How mutations reshape a minibinder for ribonuclease HI

The target is ribonuclease HI from Hyphomicrobiales, an enzyme of the family that cuts the RNA strand of RNA-DNA hybrids. The sequence used here may be one domain of the protein.

Target sequence: MRIVVHTDGSCLHNPGPGGWGAIVCFWDGDTLIERVELSDADLATTNNKMELSAAIVALQHIRGLPHFHPSTPITIISDSQYVVNGATTWLPNWVRNGWRSSDKKPVKNQDLWKAFEFAAAGLSLAFEWVKGHSGNPDNEAADALARATVERLLARA

The binder is a minibinder, a small protein of 80 residues. It starts from this design.

Starting binder sequence: MKRVYIEAPDPIYYRSENGKIFFQAEKDKEGRWRAFALILRRGKLRPIPEEIPSDPESAEELKEAGKKIIEKYEKELEEE

Co-folded model of the target and the binder:
């Protein structure tokens, strides 16, 4: 079995109201066994925070599943260069240098990145970047979920 | 495809039934416990500042602390 997560985040005006979506797909070979939708929205956020939150919550959801084994391959498919580069390149450097950016200031979104570090620890995890709005059906589904969740939040506000 | 490599031997994980509160503990390279609790509230994902034992006598003490945090914050969300 392998797990594929499609994430997307959006934010009106950036900063402003935003939301994220995550589509978690469970595969046995070429057979889709299960598909789970996760989403939330925040009245005051940024694109980068929503993209990163999608990844964190998806991983925490997976970790909490009955009979989940950490060696299960997980791929997160994202159109966010921020999340992909952060998780795969910047995070090891931040841990090593005490969470400082190149200008010696604290890393932006440090609490979320620490949450990601914990969520990803011990997992068989990889990221795959995709170009946004390129017609990838599951990336479009994650985007639609994110936008719908923001719209529902705004309708209640 | 880019891989993420973060070691976490013998981790402890708990998640609330509503999927909004998470507790995780793991050992560092020196064998000391690190723990982290997280709440998703009104779309914001935030660390929970609850006191977590930094030098537990056993993994069971840490598991009990984690379950207590989950129960407390799940109840708080239900009361909102």
């Amino acid at each position: 079995m392998r797990i594929v997560v499609h994430t997307d985040g959006s934010c009106l005006h950036n900063p402003g109201p935003g939301g994220w979506g995550a589509i978690v797909c469970f595969w046995d070979g070429d057979t889709l066994i299960e598909r789970v939708e996760l989403s939330d929205a925040d009245l005051a956020t940024t694109n980068n925070k929503m993209e990163l939150s999608a990844a964190i919550v998806a991983l925490q959801h997976i970790r909490g599943l009955p009979h989940f084994h950490p060696s299960t391959p997980i791929t997160i498919i994202s159109d966010s260069q921020y999340v992909v580069n952060g998780a795969t390149t910047w995070l090891p450097n931040w841990v090593r240098n005490g969470w400082r950016s190149s200008d010696k200031k604290p890393v932006k979104n440090q609490d979320l990145w620490k949450a990601f570090e914990f969520a990803a620890a011990g997992l068989s995890l990889a990221f795959e970047w995709v170009k946004g709005h390129s017609g990838n059906p599951d990336n479009e589904a994650a985007d639609a979920l994110a936008r719908a969740t923001v719209e529902r939040l705004l309708a209640r506000a | 495809m880019k891989r993420v490599y973060i070691e976490a031997p013998d981790p402890i994980y708990y998640r609330s039934e509503n999927g909004k509160i998470f507790f995780q503990a793991e050992k560092d390279k020196e064998g000391r416990w690190r723990a982290f609790a997280l709440i998703l509230r009104r779309g914001k994902l935030r660390p929970i500042p609850e006191e977590i034992p930094s030098d537990p006598e056993s993994a069971e003490e840490l598991k009990e602390a984690g379950k207590k945090i989950i129960e407390k914050y799940e109840k708080e969300l239900e009361e909102e």

The site on the target is mixed in character. One part is greasy, formed by helix residues such as I56, V57, L112, A115 and F118. Another is polar, with Q60, H61 and R63 on a helix and the acidic D40 and D42 on strands. A third is the strand running from L125 to E128, whose backbone is open to pairing. The starting binder meets all three. Its loop residues K2 and V4 pair backbone to backbone with the target's F127 and L125, its Y13 and R15 reach the polar helix, and its strands 3 and 4 lie over the greasy patch and the acidic strand.

Every structure and every binding outcome described here is computed, not measured in a laboratory. Mutations are tried in turn, each on the running best, which at first is the starting design.

Does the L45F variant outperform the running best at binding? No, it is predicted to underperform by a wide margin. The binder's L45, on strand 4, nestles against the target's S53, I56, V57 and L112. With F45 the model no longer settles on a trustworthy placement for the side chain. Phenylalanine is just as greasy, so the likely problem is size: the ring may be too bulky for a space that leucine fills. The running best stays as it is.

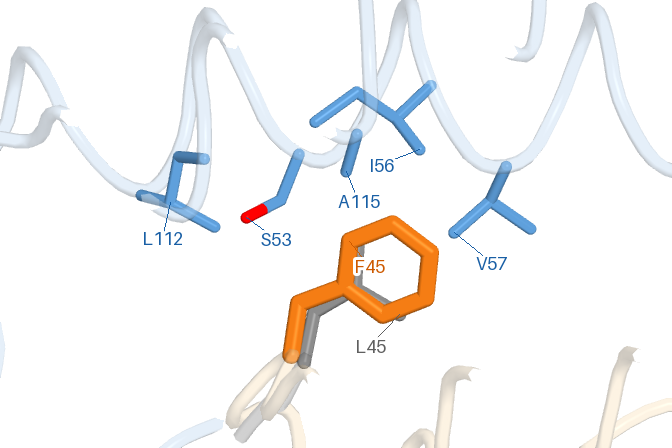
Close-up of L45F, with the old side chain gray, the new one orange, and the target's S53, I56, V57, L112 and A115 blue. In every panel, a dashed line is a polar contact in that particular model; the text goes by what most predictions agree on, which may be fewer bonds.

Could you kindly advise me whether F36L weakens or strengthens the grip of this binder on the target? It strengthens it, and the predicted gain is large. The binder's F36, on strand 3, rests on the target's A115 and F118, and L36 rests on the same pair. Nearby, L45 even gives up its contacts with the target's S53 and V57. The contact list therefore doesn't explain the gain, though a smaller side chain may simply fit better here. F36L is carried forward.

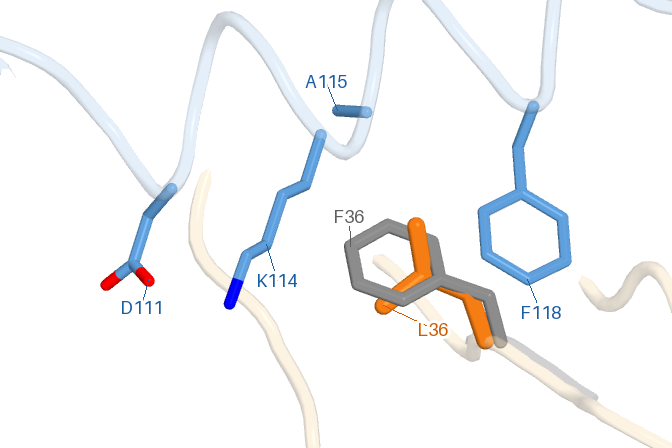
Close-up of F36L beside the target's D111, K114, A115 and F118.

Is the E7L variant a stronger binder? No, it is predicted to bind about as well as the running best. The binder's E7 sits in a loop and only just comes near the target's G122, and L7 does the same. Swapping a charged side chain for a greasy one probably matters little where so little touches the target. The mutation is not kept.

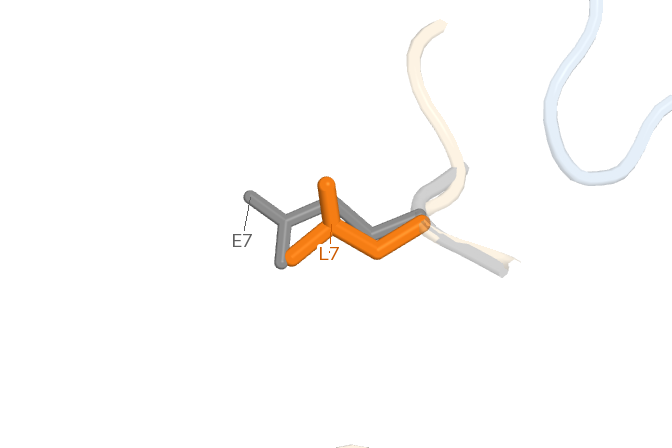
Close-up of E7L, where no target residue is close enough to be drawn.

Does P47A confer improved recognition of the target? No, recognition is predicted to worsen badly. The binder's P47, on strand 4, lies against the target's D111, and the smaller A47 makes no lasting contact with the target at all. The loss of that contact probably contributes, and proline's stiffening of the chain may matter too. The running best keeps P47.

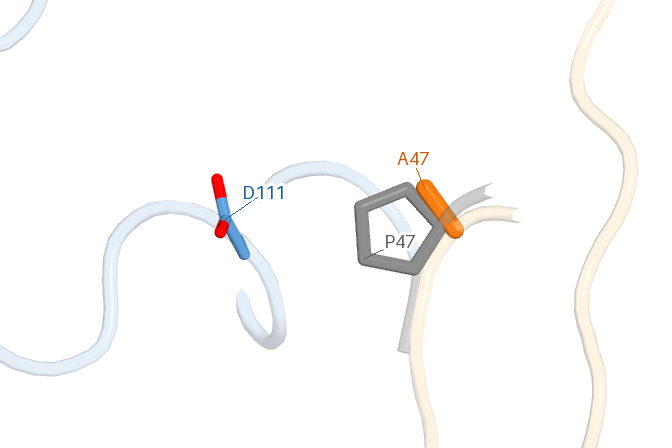
Close-up of P47A beside the target's D111.

I'm deciding whether to order the variant of this binder that carries R15T and F22T together. Does it bind the target better or worse than the running best? Worse; binding is predicted to drop sharply. Both residues are on the binder's strand 1 and strand 2, facing the polar helix. R15 hydrogen-bonds to the side chain and backbone of the target's H61 and lies against H61 and G64, while T15 only brushes G64. F22 lies on the target's Q60, and T22 stays there and adds a hydrogen bond. Elsewhere, the binder's Y13 loses its contacts with Q60, and R3 loses a hydrogen bond to S124. Threonine is probably too short to replace arginine's reach, but the mutations come as a pair, so the blame can't be divided. Neither is kept.

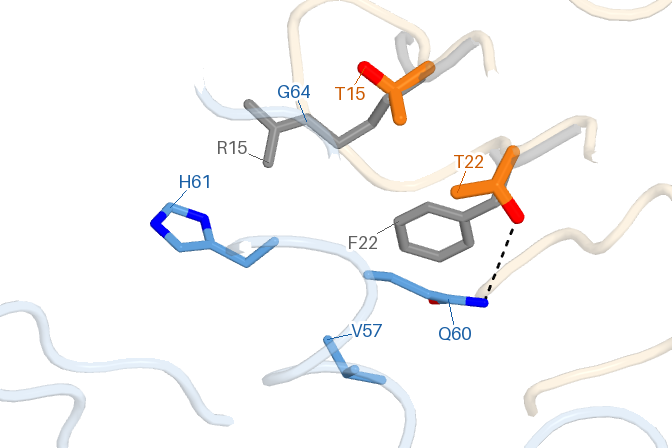
Close-up of R15T and F22T beside the target's V57, Q60, H61 and G64.

What happens to binding of the target when the binder carries Y13M and R15I? Binding probably deteriorates, and by a lot. In the running best, the binder's Y13 hydrogen-bonds to the side chain and backbone of the target's Q60 and lies against Q60, R63 and G64, next to R15 with its bonds to H61. Neither M13 nor I15 gets a reliable placement in the model. Both new side chains are greasy and can't form such hydrogen bonds, a poor match for a polar helix. Again the pair can't be separated, and the running best is unchanged.

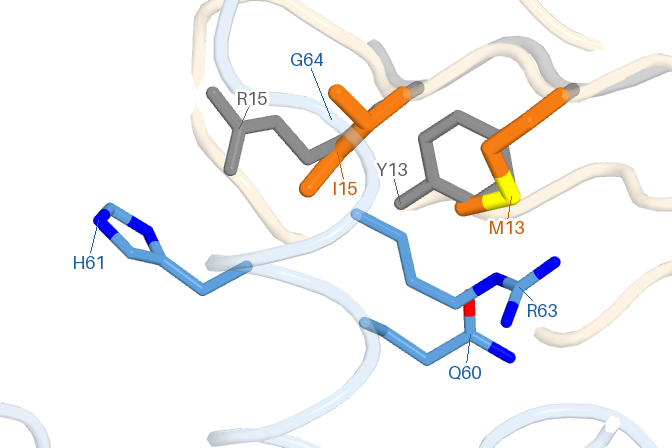
Close-up of Y13M and R15I beside the target's Q60, H61, R63 and G64.

Does the L40Q variant outperform the running best at binding? No, it is predicted to underperform, plainly though not drastically. The binder's L40, on strand 3, lies only lightly near the target's W20, D40 and V57. Q40 gains a hydrogen bond to D40, yet at the far end of the interface M1 and K2 lose their contacts with A126 and T88, and K2 loses its backbone pairing with F127. One new polar bond seems not to make up for what goes missing elsewhere. L40 stays.

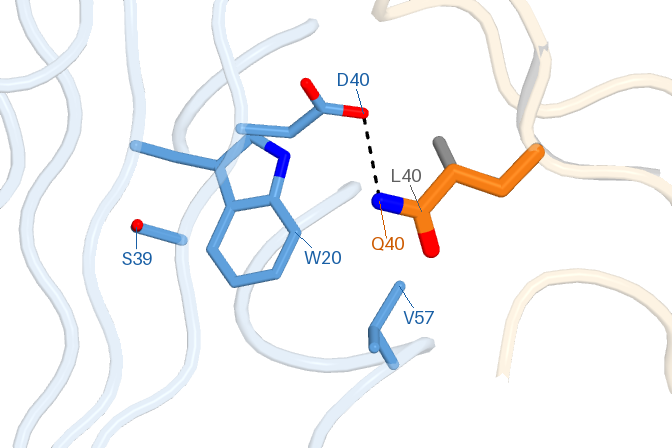
Close-up of L40Q beside the target's W20, S39, D40 and V57.

Could you kindly advise me whether L36F together with K44G weakens or strengthens the grip of this binder on the target? The pair weakens it, and the predicted loss is large. F36 restores the starting residue and still rests on the target's A115 and F118. K44, on the binder's strand 4, forms a salt bridge with the target's D42 and a hydrogen bond to the backbone of A44. G44 has no side chain to do either, and keeps only a hydrogen bond from its own backbone to D42. Losing a positive charge beside an acid is a likely cost, but the return to phenylalanine may share the blame. The running best keeps L36 and K44.

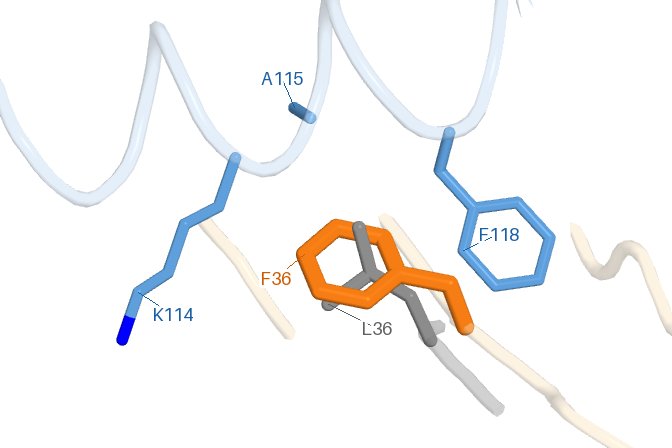
Close-up of L36F beside the target's K114, A115 and F118.

Is the variant with F22E and L38K a stronger binder? No, it is predicted to be a much weaker one. In the running best, the binder's F22 lies on the target's Q60 and its L38 on A115. Neither E22 nor K38 is placed with any certainty. Putting charges where greasy side chains sat is a plausible cause, though which of the two does more harm is unknown. Both mutations are dropped.

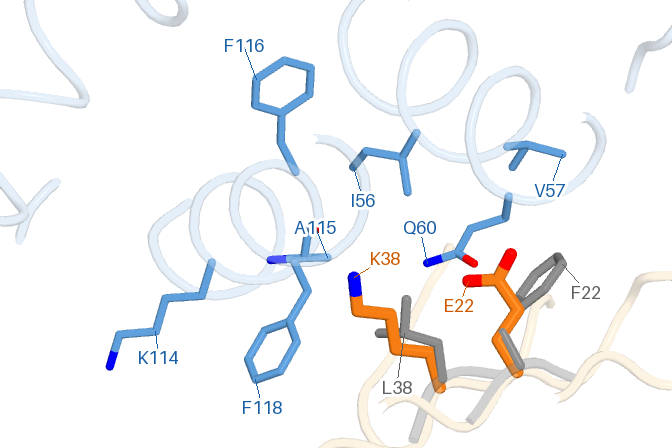
Close-up of F22E and L38K, with the variant laid onto the earlier design's pose, near the target's I56, V57, Q60, K114, A115, F116 and F118.

Does the combination of Y5F and E26D confer improved recognition of the target? Yes, recognition is predicted to improve clearly. The binder's residue 5, in a loop, has no lasting contact with the target either as Y5 or as F5. E26, on strand 2, lies against the target's F118, while the shorter D26 is only loosely near F118 and A121. The contacts, if anything, shrink, so they don't explain the gain, and neither mutation can be credited alone. Both are carried forward.

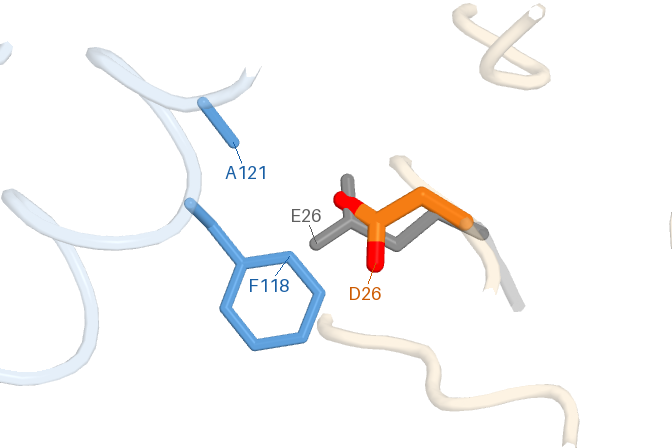
Close-up of E26D beside the target's F118 and A121.

I'm deciding whether to order the A8S variant of this binder. Does it bind the target better or worse than the running best? Better; binding is predicted to improve clearly. The binder's A8, in a loop, touches the target's A121, and S8 does too. Elsewhere Y13 no longer lies against Q60, and R15 loses its hydrogen bond to the side chain of H61. Nothing in these contacts accounts for the improvement. What can be said is that a small polar side chain is well accepted here. A8S joins the running best.

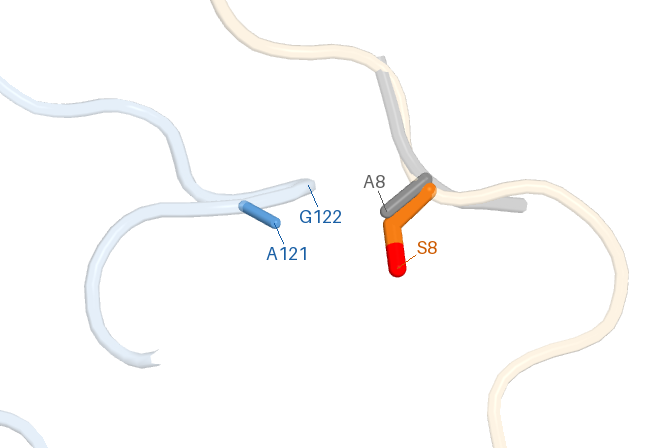
Close-up of A8S beside the target's A121 and G122.

What happens to binding of the target when the binder carries M1I? Binding probably stays level. M1, at the very start of the binder, lies on the target's A126, while I1 moves its contact to E128. One greasy side chain replaces another, and the end of the chain may have room to adjust. The running best keeps M1.

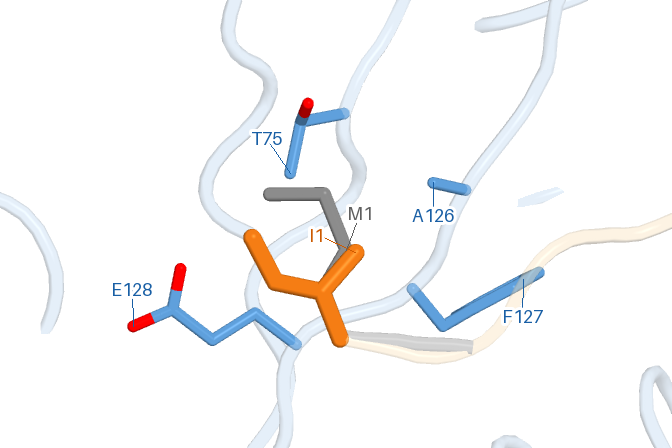
Close-up of M1I beside the target's T75, A126, F127 and E128.

Does the R34I variant outperform the running best at binding? No, it is predicted to underperform heavily. The binder's R34, on strand 3, forms a salt bridge with the target's E117 and lies across F118. I34 keeps the contact with F118 but has no charge to offer E117. The lost salt bridge is the likely reason. R34 stays.

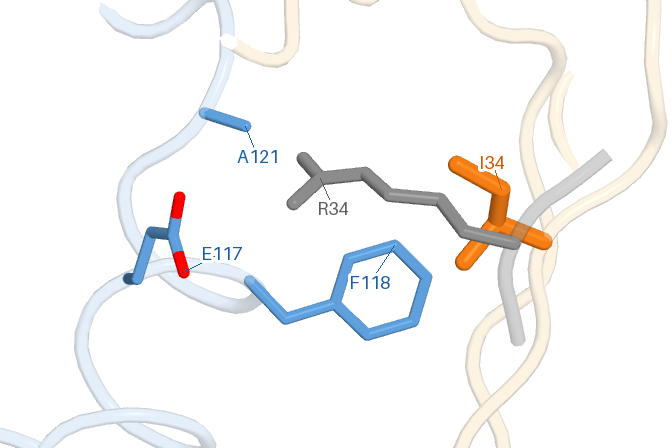
Close-up of R34I beside the target's E117, F118 and A121.

Could you kindly advise me whether R34F weakens or strengthens the grip of this binder on the target? It weakens it, again by a large predicted margin. F34 could in principle stack on the target's F118, but the model finds no dependable position for it. Like isoleucine, phenylalanine can't answer the charge of E117, which probably counts against it. The running best is unchanged.

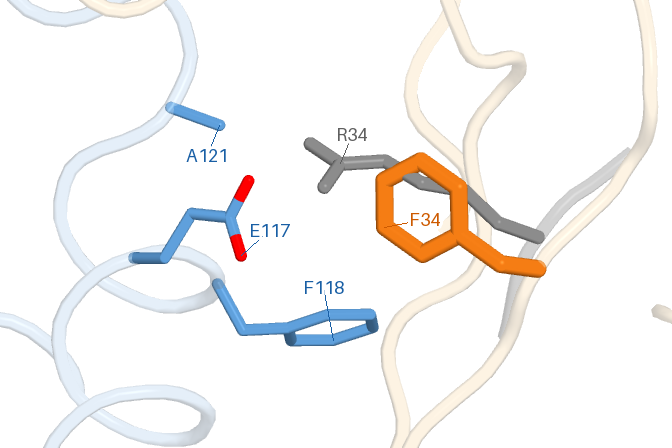
Close-up of R34F beside the target's E117, F118 and A121.

Is the R42A variant a stronger binder? No, it is predicted to bind about as well. The binder's R42, in a loop, comes only lightly near the target's A41 and D42, and A42 does the same. Despite the acid nearby, this arginine forms no salt bridge in the model, so trimming it probably costs little. The mutation is not kept.

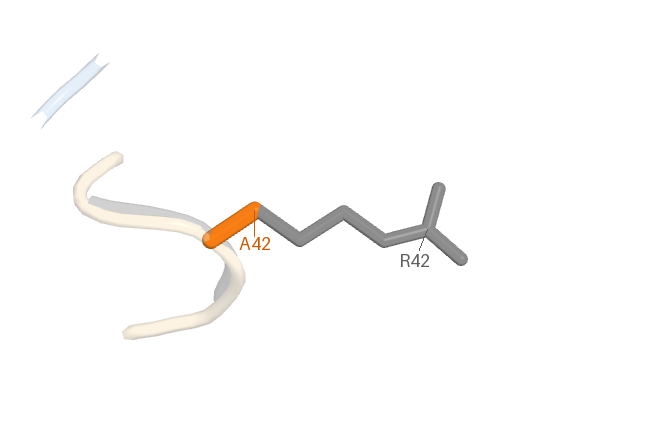
Close-up of R42A, where no target residue is close enough to be drawn.

Does R3P together with K44Q confer improved recognition of the target? No, recognition is predicted to worsen greatly. The binder's R3, in a loop, is lightly near the target's T88, L125 and A126, and P3 has no lasting contact. Q44 still touches and hydrogen-bonds to D42, but the salt bridge is gone, as is the bond to the backbone of A44. The whole binder also shifts, and M1 and K2 lose their contacts with the target, including K2's backbone pairing with F127. Glutamine carries no charge to match D42, and proline may disturb the pairing loop, but the two effects can't be told apart. Neither mutation is kept.

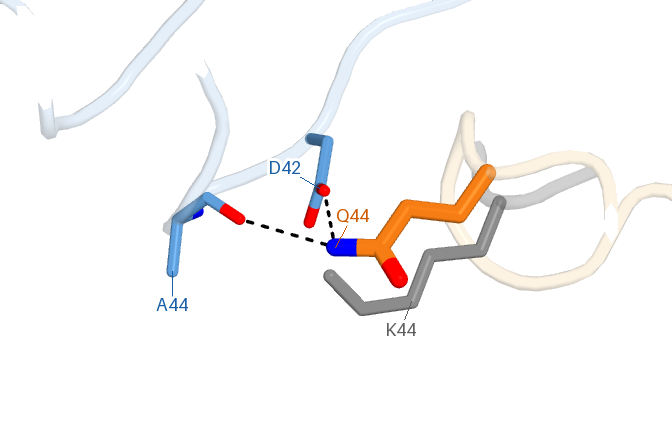
Close-up of K44Q beside the target's D42 and A44.

The overall best is therefore the starting design with F36L, Y5F, E26D and A8S, and it is predicted to bind far better than the start.

Final binder sequence: MKRVFIESPDPIYYRSENGKIFFQADKDKEGRWRALALILRRGKLRPIPEEIPSDPESAEELKEAGKKIIEKYEKELEEE

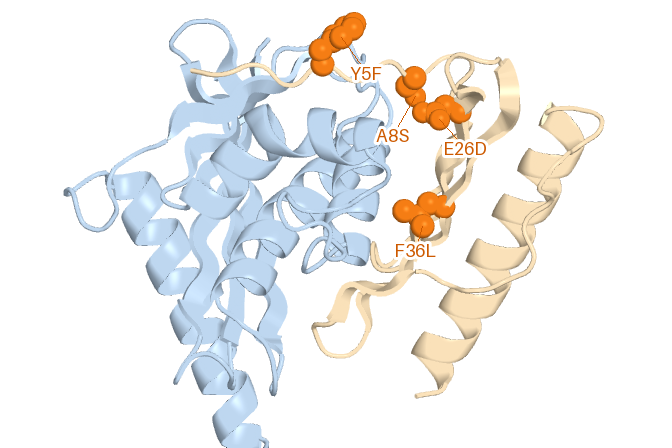
The whole final complex, with the target pale blue, the binder pale orange, and the side chains that differ from the start shown as orange spheres.

What does this target want from a binder? Over the greasy patch, the predictions favor leucine at position 45, against I56, V57 and L112, and leucine at 36, against A115 and F118. Phenylalanine does badly at 45 and is the poorer choice at 36. Leucine is also favored over glutamine at 40, even though glutamine finds a bond to D40. Proline is favored over alanine at 47, beside D111.

Charge matters at the acids. Arginine at 34 faces E117, and both greasy replacements tried there are predicted to cost a great deal. Lysine at 44 faces D42, and losing it goes with a large drop each time, though always alongside another mutation. On the polar helix, Y13 and R15 look valuable for their hydrogen bonds to Q60, H61 and, in the final model, G64, but they are only tested in company. The same doubt covers F22 and L38, where charged replacements arrive as a pair.

Positions 1, 7 and 42 appear tolerant of the changes tried. Serine suits position 8, and F5 with D26 helps as a pair, for reasons the contacts don't show. The predictions favor avoiding oversized rings in the greasy patch, uncharged side chains opposite E117 and probably D42, and changes that unsettle the backbone pairing with L125 and F127.